# Side-chain swaps in a minibinder against a Streptomycetaceae monooxygenase

The target was a monooxygenase from Streptomycetaceae.

Target sequence: MTTDNGLATGTPETPVTFINVFEIAADELDAFVGKWEERARLMRDKPGFIDSRMHRARSTDSRFQLVNVSHWESQEAWEAATADPDFASRTRAAREETRRQPITPNPAVYDVVVELTAP

Starting binder sequence: SDREFKDEDDLQDYLLDLYTEAYHAFFERGDHRRAFEIAAEGVRLVDRNPNSFYPRILLRAFERVAEKALAQ

Modelled complex:
């Protein structure tokens, strides 16, 4: 079930996955990842944070050169962390910098609908 | 009306900045009702652009946090 804003309205205690897929030139990767890590470290100490991984495409031909996947105990925890004034301030600063670069983020929150594990 | 924007991203960044500053100002002084109203208005303004994923996600998070604070 989805809300008006496109975010899922799952049960309050259901874990969620936050994924951000970046369109970014391959030669911008190292600088962007460094700045991204600085901002992402603010999330480590937020209630409900589980983990976060930044993935780099193995091919420079990929349209999507970076993919962040992070896990949260609940959507509410992710919302509170995202709305934190210090984090929001750094996100705004990062967007201002991103406007000078051809970087397009594609963030969203997901529920797991199929889970398979190796026997 | 006096502001000239280069493109939709420029407009979205302006709206995000404006509403974020207002949201936090009201929220920090305890006016959660106004903070909620500002965030909700910001979401509606940025939702008209199909490329507004990032501004909308931030503003919606503000909205939900303020909504919860009002319930307390």
């Amino acid at each position: 079930m989805t809300t008006d804003n496109g975010l899922a309205t799952g049960t309050p205690e259901t874990p969620v996955t936050f994924i951000n897929v970046f369109e970014i030139a391959a030669d911008e990767l190292d600088a962007f990842v460094g700045k991204w890590e600085e901002r992402a470290r603010l999330m480590r100490d937020k209630p409900g944070f589980i983990d976060s991984r930044m993935h780099r495409a193995r091919s420079t031909d990929s349209r999507f050169q970076l993919v962040n996947v992070s896990h949260w105990e609940s959507q509410e925890a992710w919302e509170a962390a995202t709305a934190d004034p210090d984090f929001a301030s750094r996100t705004r600063a990062a967007r201002e910098e991103t406007r000078r670069q051809p970087i397009t983020p594609n963030p969203a929150v997901y529920d797991v609908v199929v889970e398979l594990t190796a026997p | 009306s006096d502001r000239e924007f280069k493109d939709e991203d420029d407009l979205q960044d302006y709206l995000l900045d404006l509403y974020t500053e207002a949201y936090h100002a009201f929220f920090e002084r305890g006016d959660h009702r106004r903070a909620f109203e500002i965030a909700a208005e910001g979401v509606r303004l940025v939702d008209r652009n199909p490329n507004s994923f990032y501004p909308r996600i931030l503003l919606r998070a503000f909205e939900r946090v303020a909504e919860k604070a009002l319930a307390q």

All structures and binding effects described here were inferred by computation, and none was observed experimentally.

## 1. Phe53Gly and Leu58Val

The first mutant combined Phe53Gly and Leu58Val in the binder's third helix, and it underperformed the starting design in silico. Phe53 had lightly touched the target's Asn106 and Pro107, while Leu58 had grazed its Thr82 and Thr91. The mutant could not be placed reliably on the target. Both swaps removed nonpolar bulk, and both introduced residues less suited to a helix, so either may have been responsible. Neither was kept.

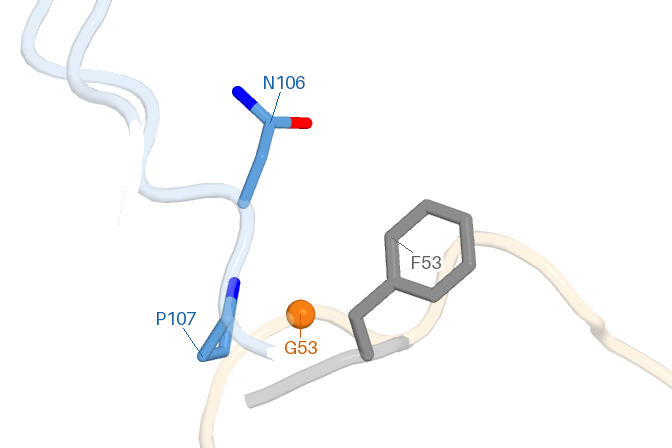
Phe53Gly beside the target's Asn106 and Pro107, with the old side chain in gray, the new residue in orange and target residues in blue. The close-ups each come from a single predicted structure, whose polar contacts are dashed; some don't hold up in repeat predictions, and the text doesn't count them.

## 2. Arg56Lys

Arg56Lys, also in helix 3, was expected to make little difference. Neither side chain held a lasting contact with the target, and the swap preserved the positive charge. Elsewhere, the binder's Asp13 settled against the target's Arg95 without evident benefit. The starting sequence remained the best design so far.

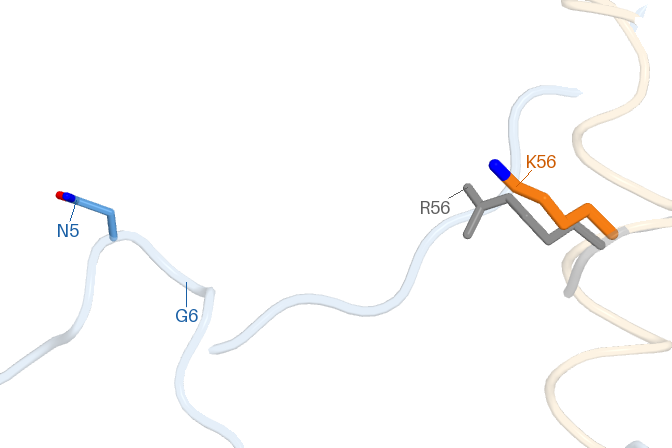
Arg56Lys, shown with the target's Asn5 and Gly6.

## 3. Tyr54Trp

With Tyr54Trp in helix 3, the binder underperformed by a wide margin in silico. Tyr54 had rested between Thr91 and Arg95 on a target helix and Pro105 and Pro107 on a target strand. No dependable binding arrangement emerged for the mutant. The fused rings of tryptophan may have fitted poorly in a space that suited tyrosine, and the swap was dropped.

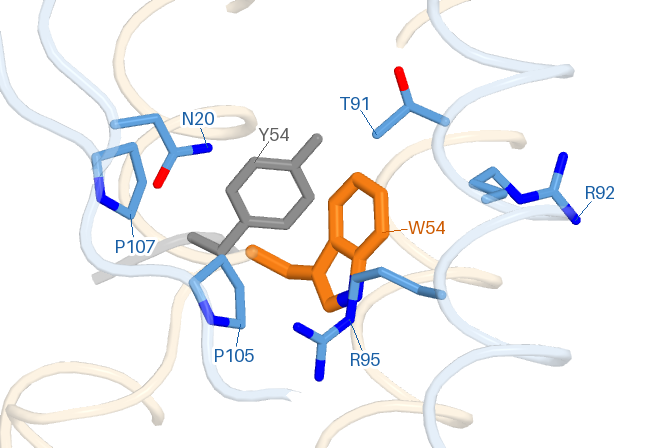
Tyr54Trp, with the mutant laid onto the earlier design's pose, among the target's Asn20, Thr91, Arg92, Arg95, Pro105 and Pro107.

## 4. Leu58Met

The helix 3 mutant Leu58Met outperformed the starting design in silico and became the best design so far. Like leucine, methionine only brushed the target's Thr82 and Thr91, but other contacts shifted. The binder's Phe53 now met the target's Thr104, and its Ile57 reached the target's Ala108. In exchange, binder Thr20 and Glu21 lost their packing and salt bridge, respectively, with target Arg92, and binder Tyr54 left target Thr91.

Methionine is unbranched and flexible, which may have let the helix sit more comfortably against the target's strand. Its own contacts did not explain the gain.

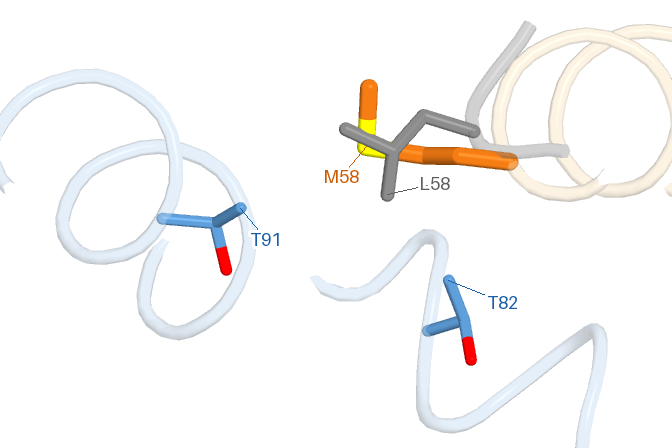
Leu58Met next to the target's Thr82 and Thr91.

## 5. Leu16Ile

Added to the Met58 design, Leu16Ile in helix 1 was expected neither to help nor to hurt. Neither isomer engaged the target steadily. A salt bridge from binder Asp17 to target Arg99 disappeared, as did the packing of binder Phe53 against target Thr104, apparently at little cost. This mutant was set aside.

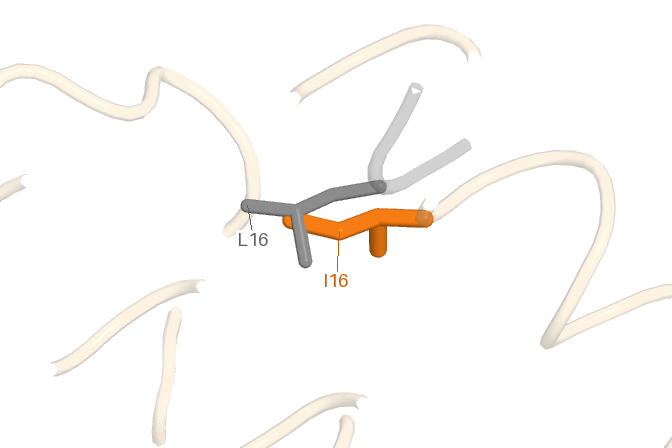
Leu16Ile, with no target residue near enough to be drawn.

## 6. Leu16Ile and Phe53Ser

Pairing Leu16Ile with Phe53Ser gave a mutant that outperformed the Met58 design in silico. Where Phe53 had leaned on the target's Thr104, Ser53 formed a hydrogen bond to the backbone of the target's Pro105. Ile16 made only glancing contact with target Arg95. The binder's Tyr54 gained packing against target Thr91 and Pro107 while leaving Arg95. Binder Glu21 recovered its salt bridge to target Arg92, and binder Asp17 lost its bridge to target Arg99.

Since Leu16Ile alone had been neutral, serine was the likelier source of the gain, although the two may have cooperated. A small hydroxyl side chain can approach a strand closely and donate a hydrogen bond to a free carbonyl, which phenylalanine cannot do. Both swaps joined Met58 in the best design so far.

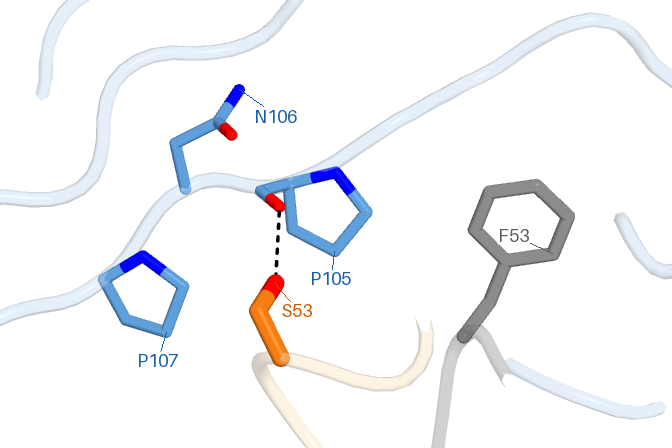
Phe53Ser, with the old binder laid onto the new pose, beside the target's Pro105, Asn106 and Pro107.

## 7. Tyr54Trp

On this new background, Tyr54Trp was expected to hurt binding. Tyrosine had contacted the target's Thr91, Pro105 and Pro107. Tryptophan kept Thr91 and Pro107 and reached the target's Phe18 and Trp78, but it left Pro105, and the binder's neighbouring Ser53 lost its hydrogen bond to that residue. The larger ring system seemed to gain its aromatic partners at the expense of a close fit along the strand. Tyr54 stayed.

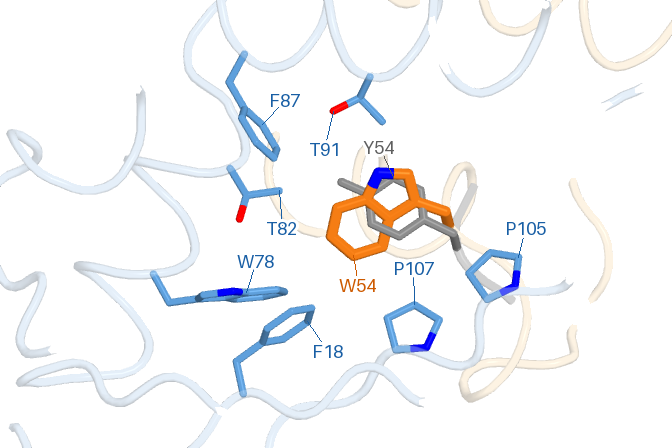
Tyr54Trp among the target's Phe18, Trp78, Thr82, Phe87, Thr91, Pro105 and Pro107.

## 8. Asp17Trp

Asp17Trp, in helix 1, severely underperformed the best design so far in silico. Asp17 had lain against the target's Arg92 and formed a salt bridge with its Arg95, although it also sat near the like charge of target Glu96. The mutant's position on the target was too uncertain to interpret. A bulky, neutral ring was plausibly a poor substitute for a small acid facing arginines, and the aspartate was retained.

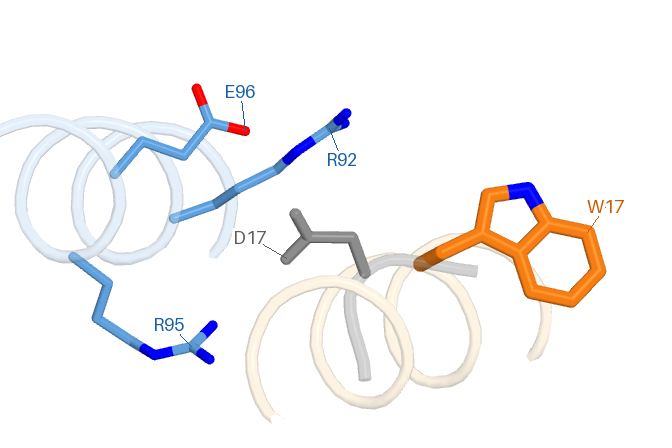
Asp17Trp, with the mutant laid onto the earlier design's pose, near the target's Arg92, Arg95 and Glu96.

## 9. Pro55Trp

Pro55Trp, early in helix 3, performed about level with the best design so far in silico. Proline had only skimmed the target's Arg95, whereas tryptophan lay against both Arg92 and Arg95. Binder Thr20 also gained contact with target Arg92, but binder Asp17 lost its salt bridge to target Arg95. Aromatic rings often pair well with arginine, so the new packing and the lost ion pair may have cancelled out. The swap was not adopted.

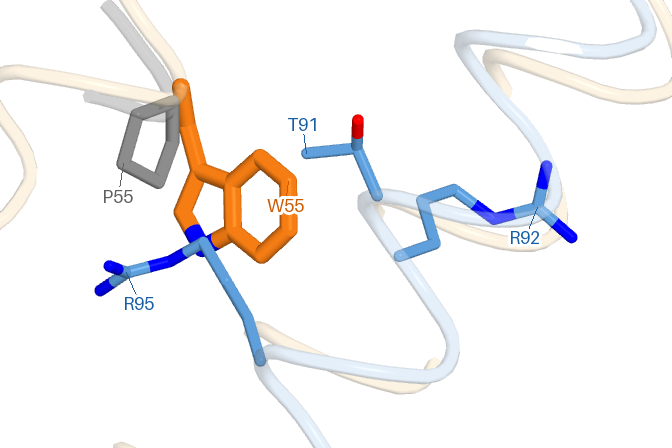
Pro55Trp alongside the target's Thr91, Arg92 and Arg95.

## 10. Tyr54Leu

The helix 3 swap Tyr54Leu was expected to hurt and was discarded. Leucine preserved packing with the target's Pro105 and Pro107 but traded Thr91 for Arg95. The binder's Met58 came against target Ala88 and Thr91, while its Arg3 approached the like charge of target Arg99. Together with the tryptophan mutants, this suggested that the site preferred the size and flat shape of tyrosine to either a larger ring or a branched aliphatic chain.

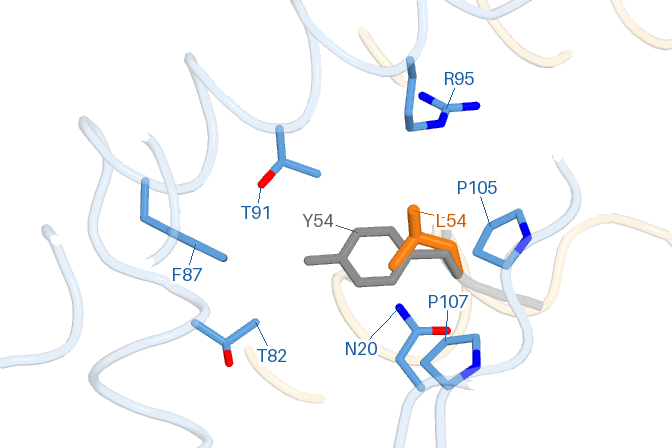
Tyr54Leu amid the target's Asn20, Thr82, Phe87, Thr91, Arg95, Pro105 and Pro107.

## 11. Tyr23Met

In helix 1, Tyr23Met was expected to hurt greatly. Tyr23 had made only faint contact with the target's Ala83, and methionine found no steady partner, while binder Met58 gained packing against target Thr91. These small changes did not account for so large a loss. The tyrosine may have supported the binder's own fold, and it was left in place.

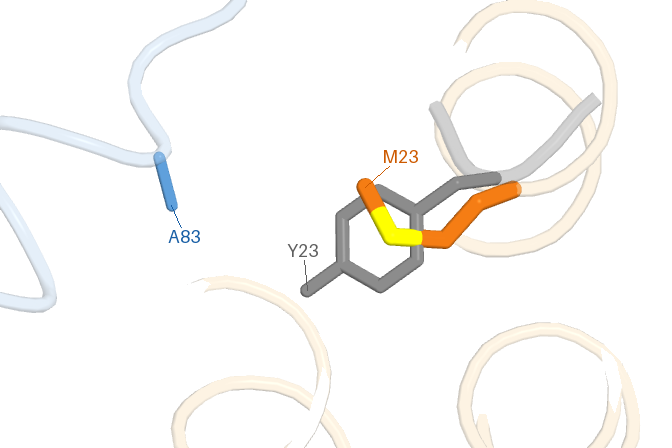
Tyr23Met near the target's Ala83.

## 12. Ile57Arg and Arg64His

A double mutant in helix 3, Ile57Arg with Arg64His, underperformed heavily in silico. Ile57 had covered a nonpolar patch formed by the target's Trp78, Pro107 and Ala108, and Arg64 had rested against the target's Glu79 in a salt bridge. The mutant yielded no trustworthy complex. Placing a charge on that patch could have been costly, as could losing the ion pair, but this mutant did not separate the effects. Both swaps were rejected.

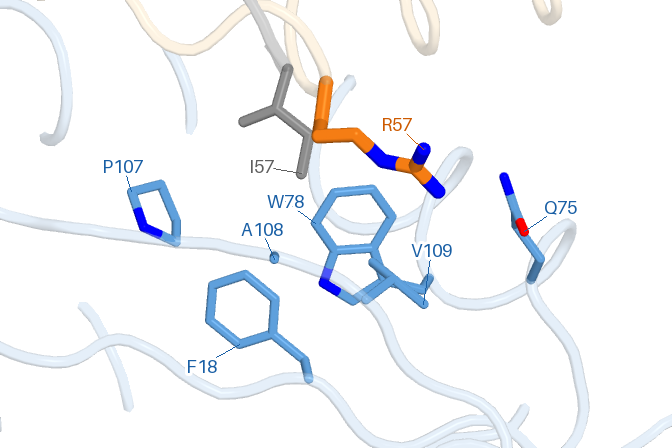
Ile57Arg with the target's Phe18, Gln75, Trp78, Pro107, Ala108 and Val109.

## 13. Arg64Asp

The charge reversal Arg64Asp was expected to leave binding much as it was. Aspartate still touched the target's Glu79, but like charges now stood where the salt bridge had been. Binder Asp17 also lost its bridge to target Arg95. The pairing with Glu79 therefore appeared to contribute little, as is common for salt bridges exposed to water. This cast suspicion on Ile57Arg in the previous mutant, although histidine at position 64 was not tested alone. Arg64 was kept.

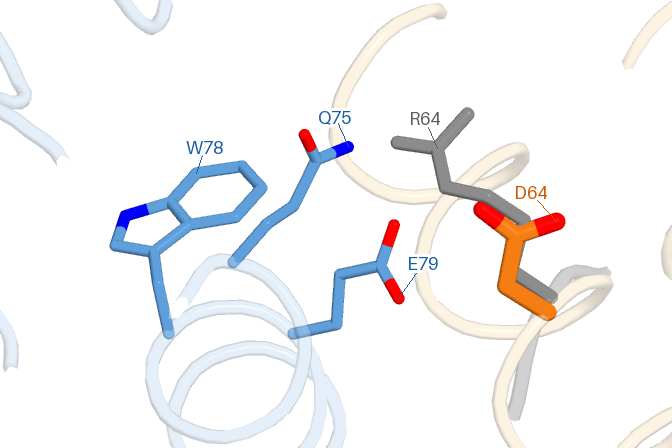
Arg64Asp beside the target's Gln75, Trp78 and Glu79.

## 14. Phe5Asp and Ser53Val

Together, Phe5Asp in a loop near the binder's amino terminus and Ser53Val in helix 3 underperformed in silico. Position 5 had no persistent target contact before or after. Valine packed against the target's Pro107 but could not reproduce serine's hydrogen bond to the Pro105 backbone, and binder Met58 gained contact with target Thr91. The missing bond was a plausible cause, though removing Phe5 might also have disturbed the binder itself. Neither swap was carried forward.

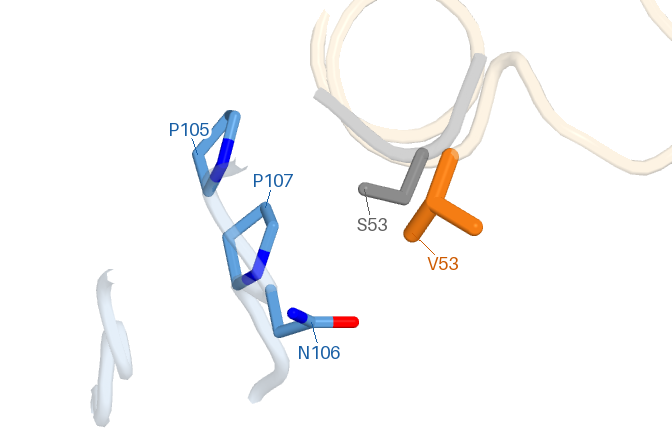
Ser53Val next to the target's Pro105, Asn106 and Pro107.

## 15. Ser52Gln

Ser52Gln, in the loop leading into helix 3, was expected to help. Serine had found no regular partner on the target, whereas glutamine formed a hydrogen bond with the target's Arg95, and no other contacts changed. The longer side chain probably spanned a gap that serine could not, offering its amide oxygen to the arginine. Gln52 joined Ile16, Ser53 and Met58 in the best design so far.

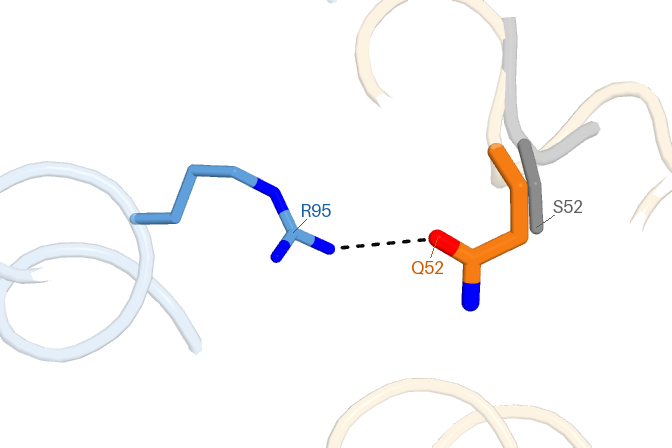
Ser52Gln and the target's Arg95.

## 16. Arg3Glu

The Arg3Glu mutant roughly matched the Gln52 design in silico. This position in the binder's amino-terminal loop made no sustained target contact with either charge. Binder Tyr54 gained packing against target Pro105, and binder Phe62 against target Ala88, but these brought no clear advantage. The swap was not retained.

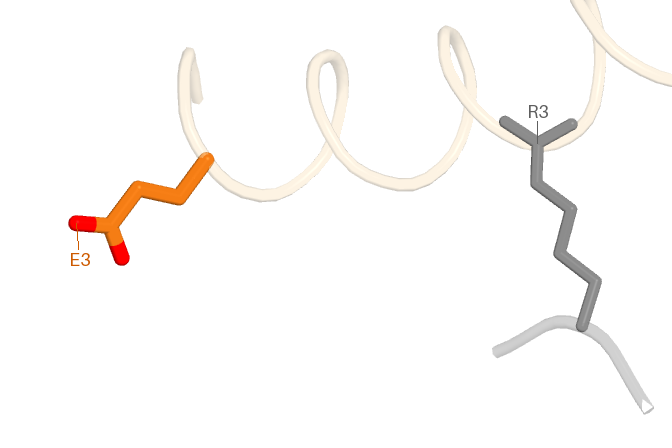
Arg3Glu, with the old binder laid onto the new pose and no target residue close enough to be drawn.

## 17. Ser53Pro

Ser53Pro, at the start of helix 3, underperformed the best design so far in silico. Like valine, proline rested on the target's Pro107 and gave up the hydrogen bond to Pro105. Binder Phe62 meanwhile gained contact with target Ala88. Because this swap came alone, it gave firmer support to the idea that the hydroxyl was worth more here than nonpolar packing, although proline could also have altered the backbone. Ser53 stayed.

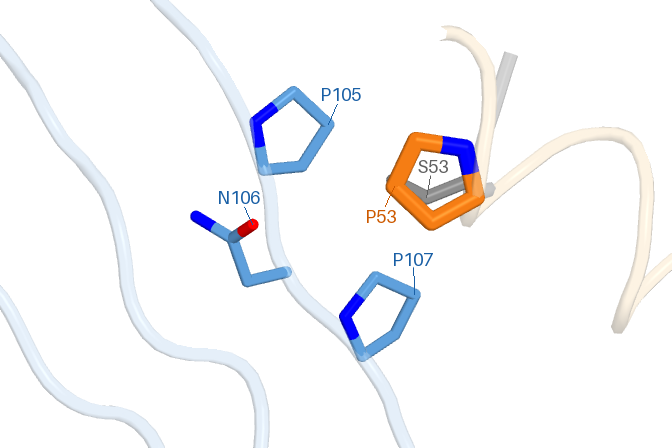
Ser53Pro alongside the target's Pro105, Asn106 and Pro107.

## 18. Ala61Val

Midway along helix 3, Ala61Val was expected to hurt severely. Alanine had sat against the target's Glu79 and Thr82, whereas valine contacted Trp78 and Glu79. The binder's His24 and Ser53 lost their hydrogen bonds to the target backbone at Ala83 and Pro105, and its Asp13 lost a salt bridge to target Arg95. A new bridge from binder Arg3 to target Glu96 and packing of binder Glu28 against target Pro85 did not compensate. Such widespread changes suggested that extra bulk at a tight spot had shifted the whole interface. The swap was dropped.

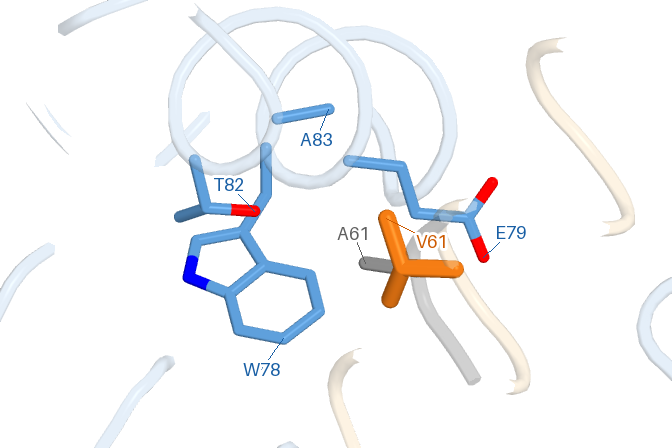
Ala61Val among the target's Trp78, Glu79, Thr82 and Ala83.

## 19. Ala61Asp

At the same position, Ala61Asp also underperformed by a large margin in silico and was rejected. The binder adopted a different pose, in which aspartate left the target's Thr82 and lay against its Gln75 and Glu79. Repulsion from Glu79 may have contributed, but the similar result with uncharged valine pointed to lack of room as the shared problem.

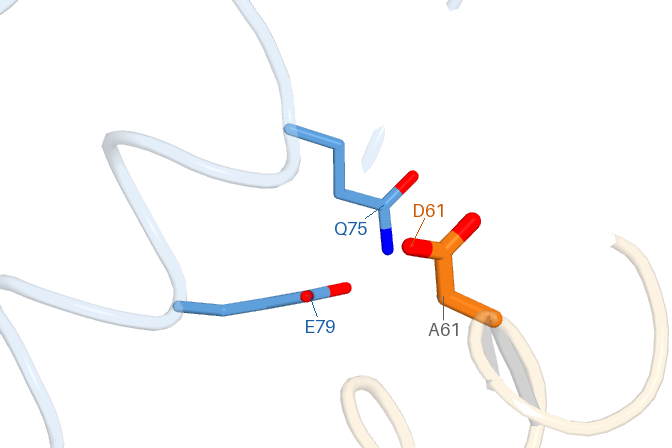
Ala61Asp, with the old binder laid onto the new pose, near the target's Gln75 and Glu79.

## The final design and the target's preferences

The best design overall was mutant 15, which carried Leu16Ile, Ser52Gln, Phe53Ser and Leu58Met. It far outperformed the starting design in silico, and its interface was predicted with confidence.

Final binder sequence: SDREFKDEDDLQDYLIDLYTEAYHAFFERGDHRRAFEIAAEGVRLVDRNPNQSYPRIMLRAFERVAEKALAQ

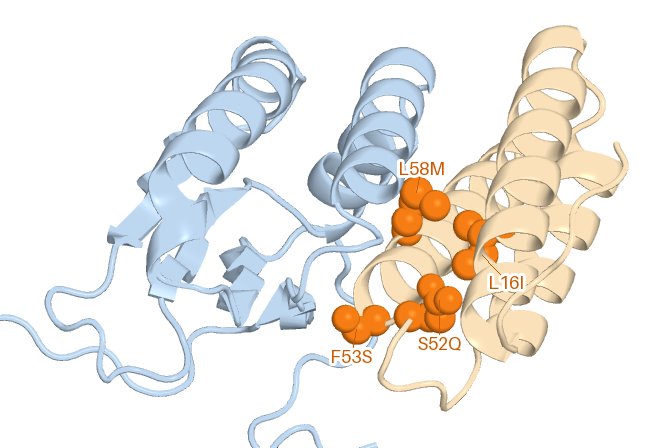
The whole final complex, with the target in pale blue, the binder in pale orange and the side chains that differ from the start as orange spheres.

The predictions favored a closely seated helix 3. On the binder, this meant serine at 53 to bond with the target's Pro105 backbone, tyrosine at 54 against its Thr91 and Pro107, flexible methionine at 58 beside its Thr82, and small alanine at 61 against its Glu79 and Thr82. A nonpolar residue at 57 appeared to suit the target's Trp78, Pro107 and Ala108, although that position was never changed alone.

Around this core, the predictions favored polar partners for the target's arginines. Binder Gln52 bonded with target Arg95, and binder Asp10, Asp13 and Asp17 paired with target Arg99, Arg95 and Arg92, respectively. Of those acids, only Asp17 was tested. The binder's His24, also untested, bonded to the target's Ala83 backbone, and its neighbour Tyr23 was worth keeping despite scant contact.

Binder positions 3, 16, 55, 56 and 64 tolerated the single swaps tried there. The predictions argued against enlarging Ala61, replacing Tyr54 with tryptophan or leucine, putting a bulky ring at 17, or giving up the hydroxyl at 53. Added packing did not reliably improve predicted binding, and the favored designs combined a snug fit with well-placed hydrogen bonds.